Designing a nanobody against an archaeal HxlR-type protein

The target is an HTH hxlR-type domain-containing protein from a Candidatus Aenigmatarchaeota archaeon.

Target sequence: MRSESSKLISKMARIFGNETSLKIILSLENGKKYSFNDLKKICNACSPSVNYSLIVLLKNGVVKRIEVSGKTKRVYYELTDYGKECLKIIKKFFSIHKIR

Starting nanobody, numbered sequentially along the chain: DVQLVESGGGLVQAGGSLGLSCAASGTTSDDAIMGWYRQAPGKQREMVATSGSNGGTDYADSAKGRFTISRDNAKNTVYLQMNSLKPEDTAVYYCNYDYIDDDGNFYDYWGQGTQVTVSS

The predicted pose of the binder on its target:
Amino acid sequence: MRSESSKLISKMARIFGNETSLKIILSLENGKKYSFNDLKKICNACSPSVNYSLIVLLKNGVVKRIEVSGKTKRVYYELTDYGKECLKIIKKFFSIHKIR
Amino acid sequence: DVQLVESGGGLVQAGGSLGLSCAASGTTSDDAIMGWYRQAPGKQREMVATSGSNGGTDYADSAKGRFTISRDNAKNTVYLQMNSLKPEDTAVYYCNYDYIDDDGNFYDYWGQGTQVTVSS
Repeated sequence: MRSESSKLISKMARIFGNETSLKIILSLENGKKYSFNDLKKICNACSPSVNYSLIVLLKNGVVKRIEVSGKTKRVYYELTDYGKECLKIIKKFFSIHKIR
Repeated sequence: DVQLVESGGGLVQAGGSLGLSCAASGTTSDDAIMGWYRQAPGKQREMVATSGSNGGTDYADSAKGRFTISRDNAKNTVYLQMNSLKPEDTAVYYCNYDYIDDDGNFYDYWGQGTQVTVSS
């Protein structure tokens, strides 16, 4: 297997290979923005943790951090353009299995 | 704030071994993901190995079977044992410390880097 393909397979496994990462990606569909605490509520008792999976998604360019200035600084997370492509892959898999 | 100090780099012959360490100090957390990245001249920085808060480890394909990451949470230190070194492993190796605090802030700290040179 070529080195380039092996690197892409590994990246694919990091992004798609755990349940919590998939749930985070799905939760951020349609331009949704969530705080870290919102994501923890969406995926309570997830394994691996939302902390771990969110960091993996950040490091792989799937999600990005948004800081909104104001009276209090607020931090939210949303899909990058690359992350939106990852979501399309998940949705395609769902469509194969007749899930919306 | 977190400061990272790498050590253990140097010059080694192909087939040799080298151990890297990275000590984190300051406002540290056991929940942090610590890891090693490397950058060869003219190339992008790439992940080598990570040690996560979930106790799991992850390796780049180029490192599997040759490199071992380990972590001592009591010392806030991560280690990379590199065996069967190849000239292709020549790079600056950077320690990385990733953490999300209780308020949801993402912190991404990097060390200064340590040079590893593998001669043929």

All structures and binding outcomes here are computed predictions, and none is measured in an experiment.

The first variant makes two changes in the binder's CDR3, Asp98→Phe and Ile100→Arg. Asp98 lies against the target's Ile55 and forms a salt bridge with its Lys59, while Ile100 rests on the target's Phe36, Leu54 and Ile55. Would this variant lose its grip?

Prediction: Yes, its grip would loosen greatly, and no reliable complex emerges. Removing a salt bridge while pushing a charge into a hydrophobic patch is a likely cause. The starting sequence remains the working design.

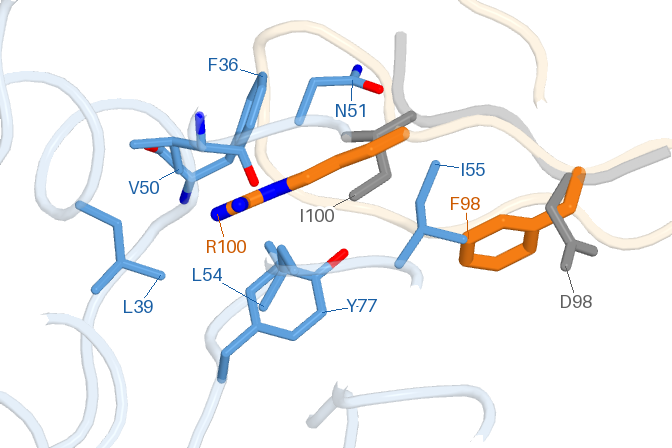
Asp98→Phe and Ile100→Arg, laid onto the earlier pose near target Phe36, Leu54 and Ile55, with old side chains gray, new ones orange and target residues blue. The close-ups each come from a single predicted structure, whose polar contacts are dashed; the description keeps to bonds found in a majority of the models.

Next come Asp31→Gln in CDR1 and Asp98→Met. Asp31 only grazes the target's Asn51, and Asp98 pairs with its Lys59. Will the target be bound less tightly?

Prediction: Yes, far less tightly, with no dependable binding position. Methionine may be too bulky at 98, though the glutamine could also contribute. Neither change is kept.

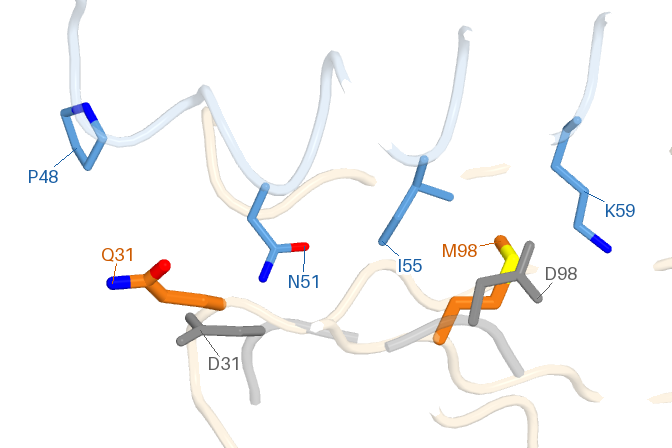
Asp31→Gln and Asp98→Met with target Pro48, Asn51, Ile55 and Lys59.

Ser53, in CDR2, brushes the target's Asn51 and Tyr52, and Asp108, in CDR3, forms a salt bridge with its Lys59. Will Ser53→Arg with Asp108→Ser let the binder engage more strongly?

Prediction: No, less strongly, and its placement becomes uncertain. Serine cannot balance the lysine's charge, and arginine adds positive charge against an already basic target, so either could be responsible. Both are dropped.

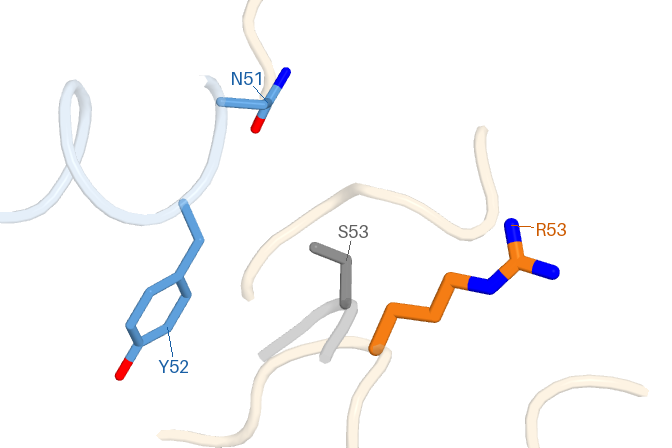
Ser53→Arg with target Asn51 and Tyr52.

The binder's Tyr99, in CDR3, has only glancing contact with the target's Ile55. Should Tyr99→Ala be a priority when choosing binders to make?

Prediction: Not on this background, where binding falls sharply and no convincing complex forms. So faint a contact does not explain the loss. The working design keeps its tyrosine.

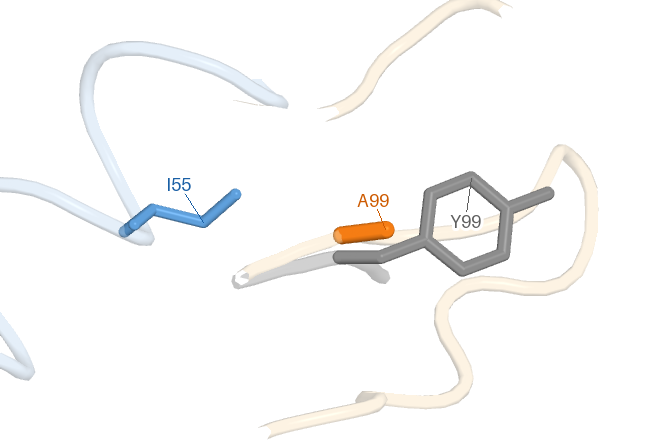
Tyr99→Ala, laid onto the earlier pose beside target Ile55.

Further along CDR3, Asp102 just reaches the target's Asn37, and the backbone of Gly104 hydrogen-bonds to its Tyr77. Is Asp102→Leu with Gly104→Leu a gain-of-affinity pair?

Prediction: No, it greatly reduces affinity, leaving no trustworthy pose. Glycine permits backbone angles that leucine resists, so the loop may lose its turn, although the change at 102 could also matter. Both are discarded.

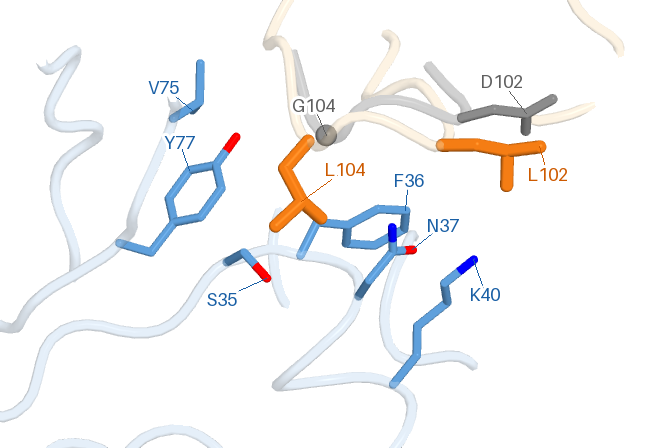
Asp102→Leu and Gly104→Leu, laid onto the earlier pose near target Phe36, Asn37, Val75 and Tyr77.

Now take Ile33→Leu in CDR1 with Asp98→Ala. Ile33 sits against the target's Tyr52 and Ile55, and Asp98 meets its Ile55 and Lys59. If this variant were made, would it lose grip?

Prediction: No, its grip would tighten. Leu33 holds the same partners, Ala98 stays against Ile55 without the salt bridge, and the binder's Asp31 settles onto the target's Pro48 and Asn51. The charge at 98 is therefore dispensable here. A small side chain may let the surfaces nest better, but the credit cannot be divided between the two changes. Both enter the working design.

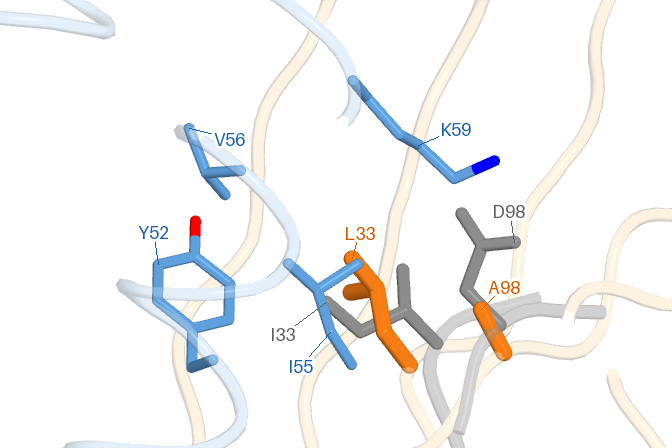
Ile33→Leu and Asp98→Ala with target Tyr52, Ile55, Val56 and Lys59.

In CDR2, Gly56 lies at the edge of the target's Tyr52, hardly touching it. Will the target be bound less tightly after Gly56→Val?

Prediction: No, more tightly. Valine packs against Tyr52, probably covering aromatic surface that glycine, with no side chain, leaves exposed. The binder's Asp31 slips off the target's Pro48, yet the balance is favorable. Val56 joins the working design.

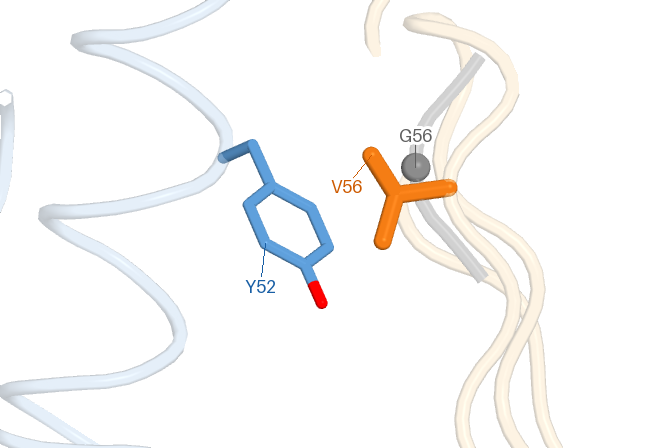
Gly56→Val with target Tyr52.

In this working design, the binder's Tyr99 skims the target's Asn51 and Ile55. Will Tyr99→Ala now let it engage more strongly?

Prediction: No, about as strongly. Alanine still skims Ile55. The binder's framework Glu46 regains a salt bridge to the target's Lys7 that the starting design has, and Asp108 packs against the target's Lys59, while Ile100 loses a backbone hydrogen bond to the target's Asn51. These shifts may cancel. The change is not adopted, but it shows how much an effect can depend on the surrounding sequence.

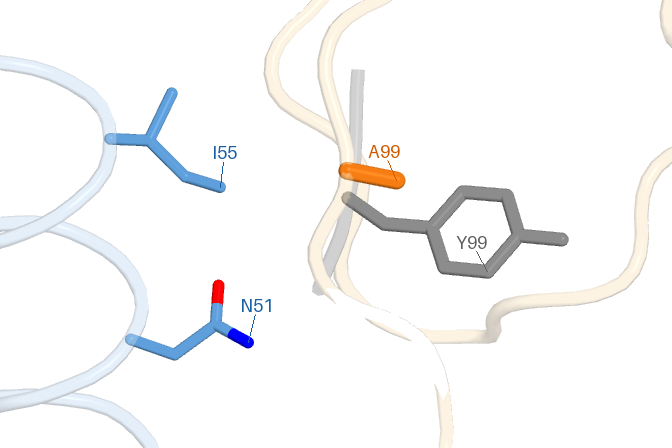
Tyr99→Ala with target Asn51 and Ile55.

In CDR3, Ile100 covers the target's Phe36, Leu54 and Ile55 and bonds through its backbone to Asn51, while Phe106 lies on the target's Ile55 and Leu58. Does Ile100→Val with Phe106→Gln deserve priority?

Prediction: No, set it aside, because binding falls steeply and the complex is no longer placed with confidence. Shortening one side chain and making the other polar probably leaves the hydrophobic patch poorly covered.

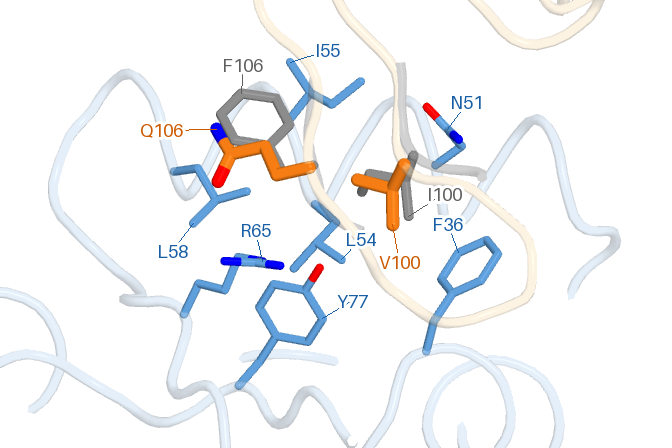
Ile100→Val and Phe106→Gln with target Phe36, Leu54, Ile55 and Leu58.

The binder's Asp31 rests on the target's Asn51, and Ala98 on its Ile55. Do Asp31→Thr and Ala98→Thr together bring a gain in affinity?

Prediction: No, they reduce it. Thr98 keeps Ile55 and adds packing and a hydrogen bond with the target's Lys59. However, Thr31 scarcely reaches Asn51, and the binder's Phe106 comes off Ile55. The new hydrogen bond apparently does not repay the lost packing, and the working design stands.

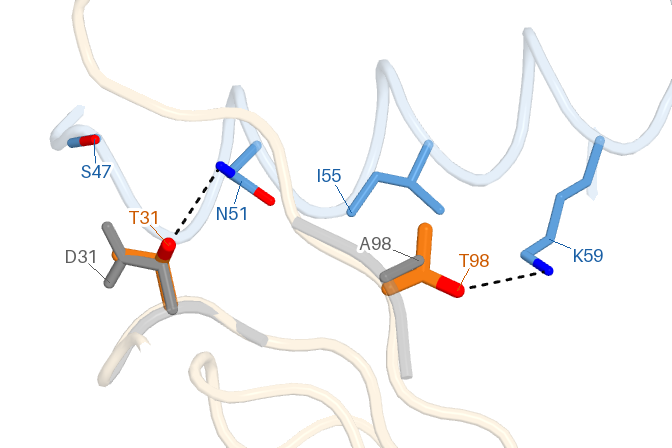
Asp31→Thr and Ala98→Thr with target Asn51, Ile55 and Lys59.

Consider Tyr59→Trp in CDR2 with Asp108→Trp. The binder's Tyr59 makes a backbone hydrogen bond to the target's Arg14, and Asp108 pairs with the target's Lys59. Would this variant lose grip?

Prediction: Yes, its grip would loosen. Trp59 only brushes Arg14, and Trp108 lies against the lysine without matching its charge. The binder's Asp31 gains contact with the target's Ser47 and Pro48, and its Tyr37 hydrogen-bonds to the lysine. Meanwhile, binder Asp61 loses its hydrogen bond to target Ser10, and binder Phe106 leaves target Leu58. The large rings seem to shift the fit at a net cost, and neither is kept.

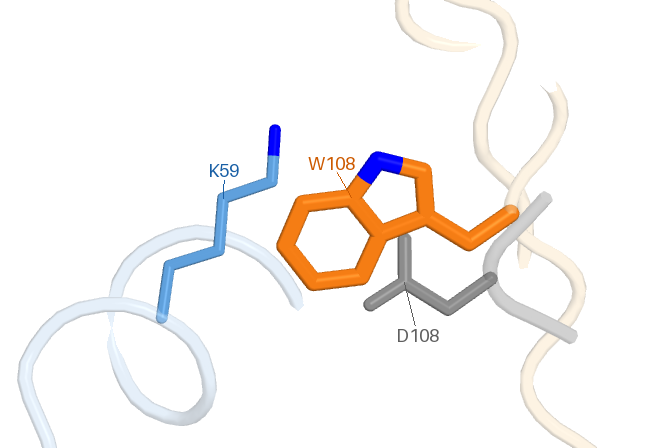
Asp108→Trp with target Lys59.

Asp58, in CDR2, lies along the target's Arg14 in a salt bridge, and the binder's Ile100 covers the patch around target Phe36, Leu54 and Ile55. Will binding be less tight after Asp58→Asn and Ile100→Asn?

Prediction: Yes, much less tight, with no credible docking position. One asparagine removes a charge pair and the other puts a polar amide on a greasy surface. Either could do the damage, and both are left behind.

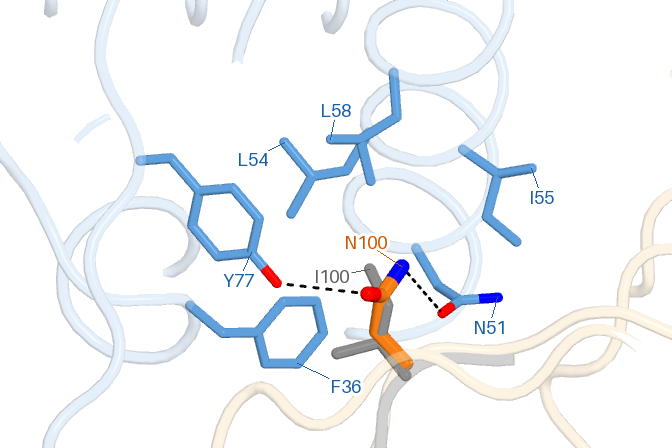
Ile100→Asn with target Phe36, Asn51, Leu54 and Ile55.

The binder's Asp102 is barely within reach of the target's Asn37, while Phe106 presses on its Ile55 and Leu58. Will Asp102→Asn with Phe106→Glu strengthen engagement?

Prediction: No, it weakens it. Backbone hydrogen bonds appear from Asn102 to the target's Asn37 and from the binder's Gly104 to the target's Arg65, but Glu106 only grazes target Leu58 and Arg65. Losing the ring's hydrophobic contact likely outweighs the polar gains. The working design is unchanged.

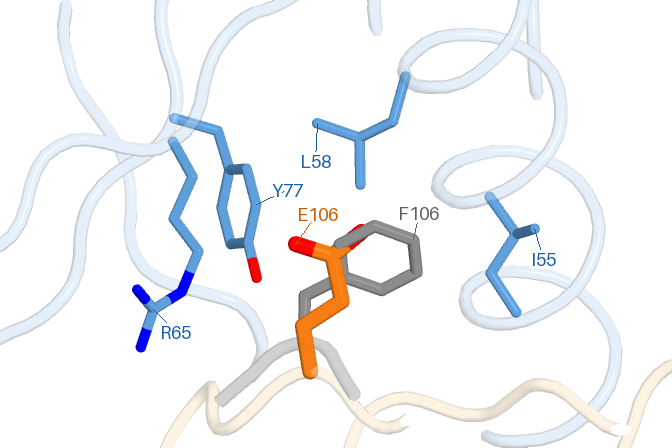
Phe106→Glu with target Ile55, Leu58, Arg65 and Tyr77.

Asn54, in CDR2, packs against the target's Tyr52, and the binder's Tyr99 lightly touches the target's Asn51 and Ile55. Should Asn54→Glu with Tyr99→Ala be prioritized?

Prediction: Yes, prioritize it, because binding rises. Glu54 finds no lasting partner and Ala99 only skims Ile55. The binder's Asn105 now packs on the target's Val75, and the backbone of Phe106 hydrogen-bonds to the target's Tyr77. As with Tyr99→Ala alone, Glu46 pairs with target Lys7 and Ile100 loses its bond to target Asn51. Since the alanine alone is neutral on this background, the gain seems to need Glu54, though its own contacts do not explain why. Both changes enter the working design.

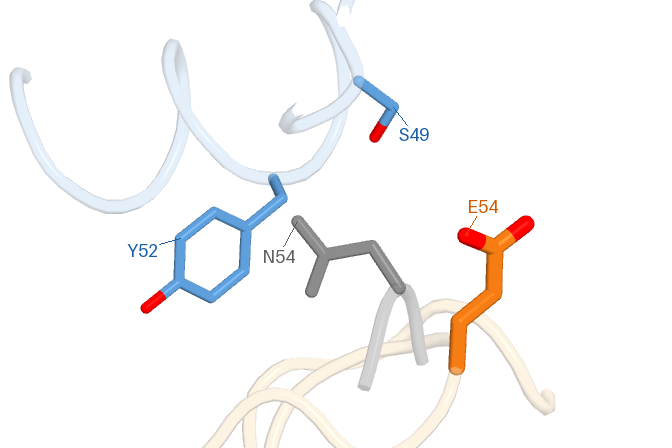
Asn54→Glu with target Ser49 and Tyr52.

The binder's Asp31 now makes a backbone hydrogen bond to the target's Asn51, and Ala98 sits just at the edge of its Ile55 and Lys59. Is Asp31→Ser with Ala98→Ile a gain-of-affinity pair?

Prediction: No, affinity drops greatly and no reliable pose remains. Crowding at 98 would fit the results with phenylalanine, methionine and threonine there, although each comes with a second change, as isoleucine does here. Neither change is retained.

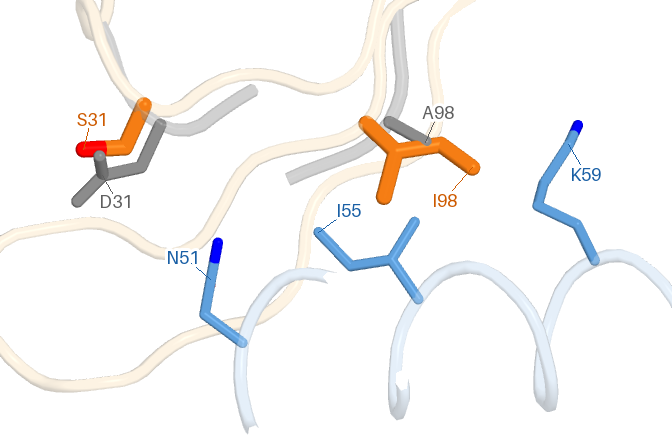
Asp31→Ser and Ala98→Ile, laid onto the earlier pose near target Asn51, Ile55 and Lys59.

Ile100 still covers the target's Phe36, Leu54 and Ile55, and Phe106 lies on its Ile55, Leu58 and Tyr77, with a backbone bond to that tyrosine. With Ile100→Trp and Phe106→Leu, would the binder lose grip?

Prediction: Yes, its grip would loosen severely, and its position becomes uncertain. Both replacements are hydrophobic, which suggests that shape matters too: tryptophan may overfill one site, and leucine may underfill the other. Both are dropped.

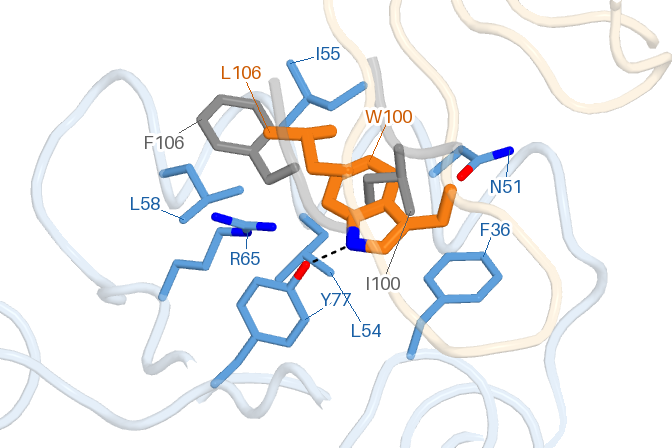
Ile100→Trp and Phe106→Leu with target Phe36, Leu54, Ile55, Leu58 and Tyr77.

The best design overall carries Ile33→Leu, Asn54→Glu, Gly56→Val, Asp98→Ala and Tyr99→Ala. It has a confidently modelled interface and is predicted to bind far better than the starting nanobody.

Final sequence: DVQLVESGGGLVQAGGSLGLSCAASGTTSDDALMGWYRQAPGKQREMVATSGSEGVTDYADSAKGRFTISRDNAKNTVYLQMNSLKPEDTAVYYCNYAAIDDDGNFYDYWGQGTQVTVSS

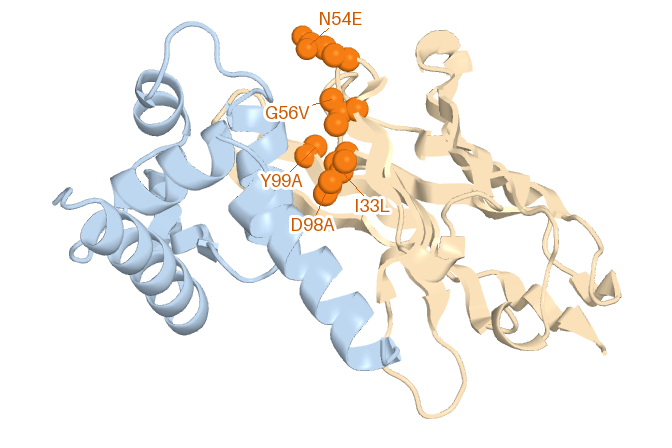
The whole final complex, with the target pale blue, the binder pale orange and side chains that differ from the start as orange spheres.

The predictions favor a binder that closely covers the target's hydrophobic helical surface. Binder Ile100 serves target Phe36, Leu54 and Ile55, and binder Phe106 serves target Ile55, Leu58 and Tyr77. Aliphatic side chains suit the target's Tyr52, with leucine at binder position 33 and valine at 56, the valine being the only gain traced to a change made alone. Small alanine is favored at 98, and glutamate at 54 accompanies alanine at 99.

Around this core, the models favor acidic partners for the target's basic residues: binder Glu46 for Lys7, Asp58 for Arg14 and Asp108 for Lys59. Hydrogen bonds complete the rim, from binder Asp31 to target Asn51, Asp61 to target Ser6 and Ser10, Asn96 to target Lys59, Asn105 to target Arg65, and the backbones of Gly104 and Phe106 to target Tyr77. Positions 46, 61, 96 and 105 are never varied, so their roles rest on modelled contacts alone.

The predictions disfavor polar or resized side chains at binder positions 100 and 106, bulk at 98 or 104, and replacing the aspartates at 31, 58 and 108. These warnings all come from paired changes, so they are firmer for the pairs than for any one residue. Extra hydrogen bonds are not expected to help this target's binder when they cost hydrophobic packing.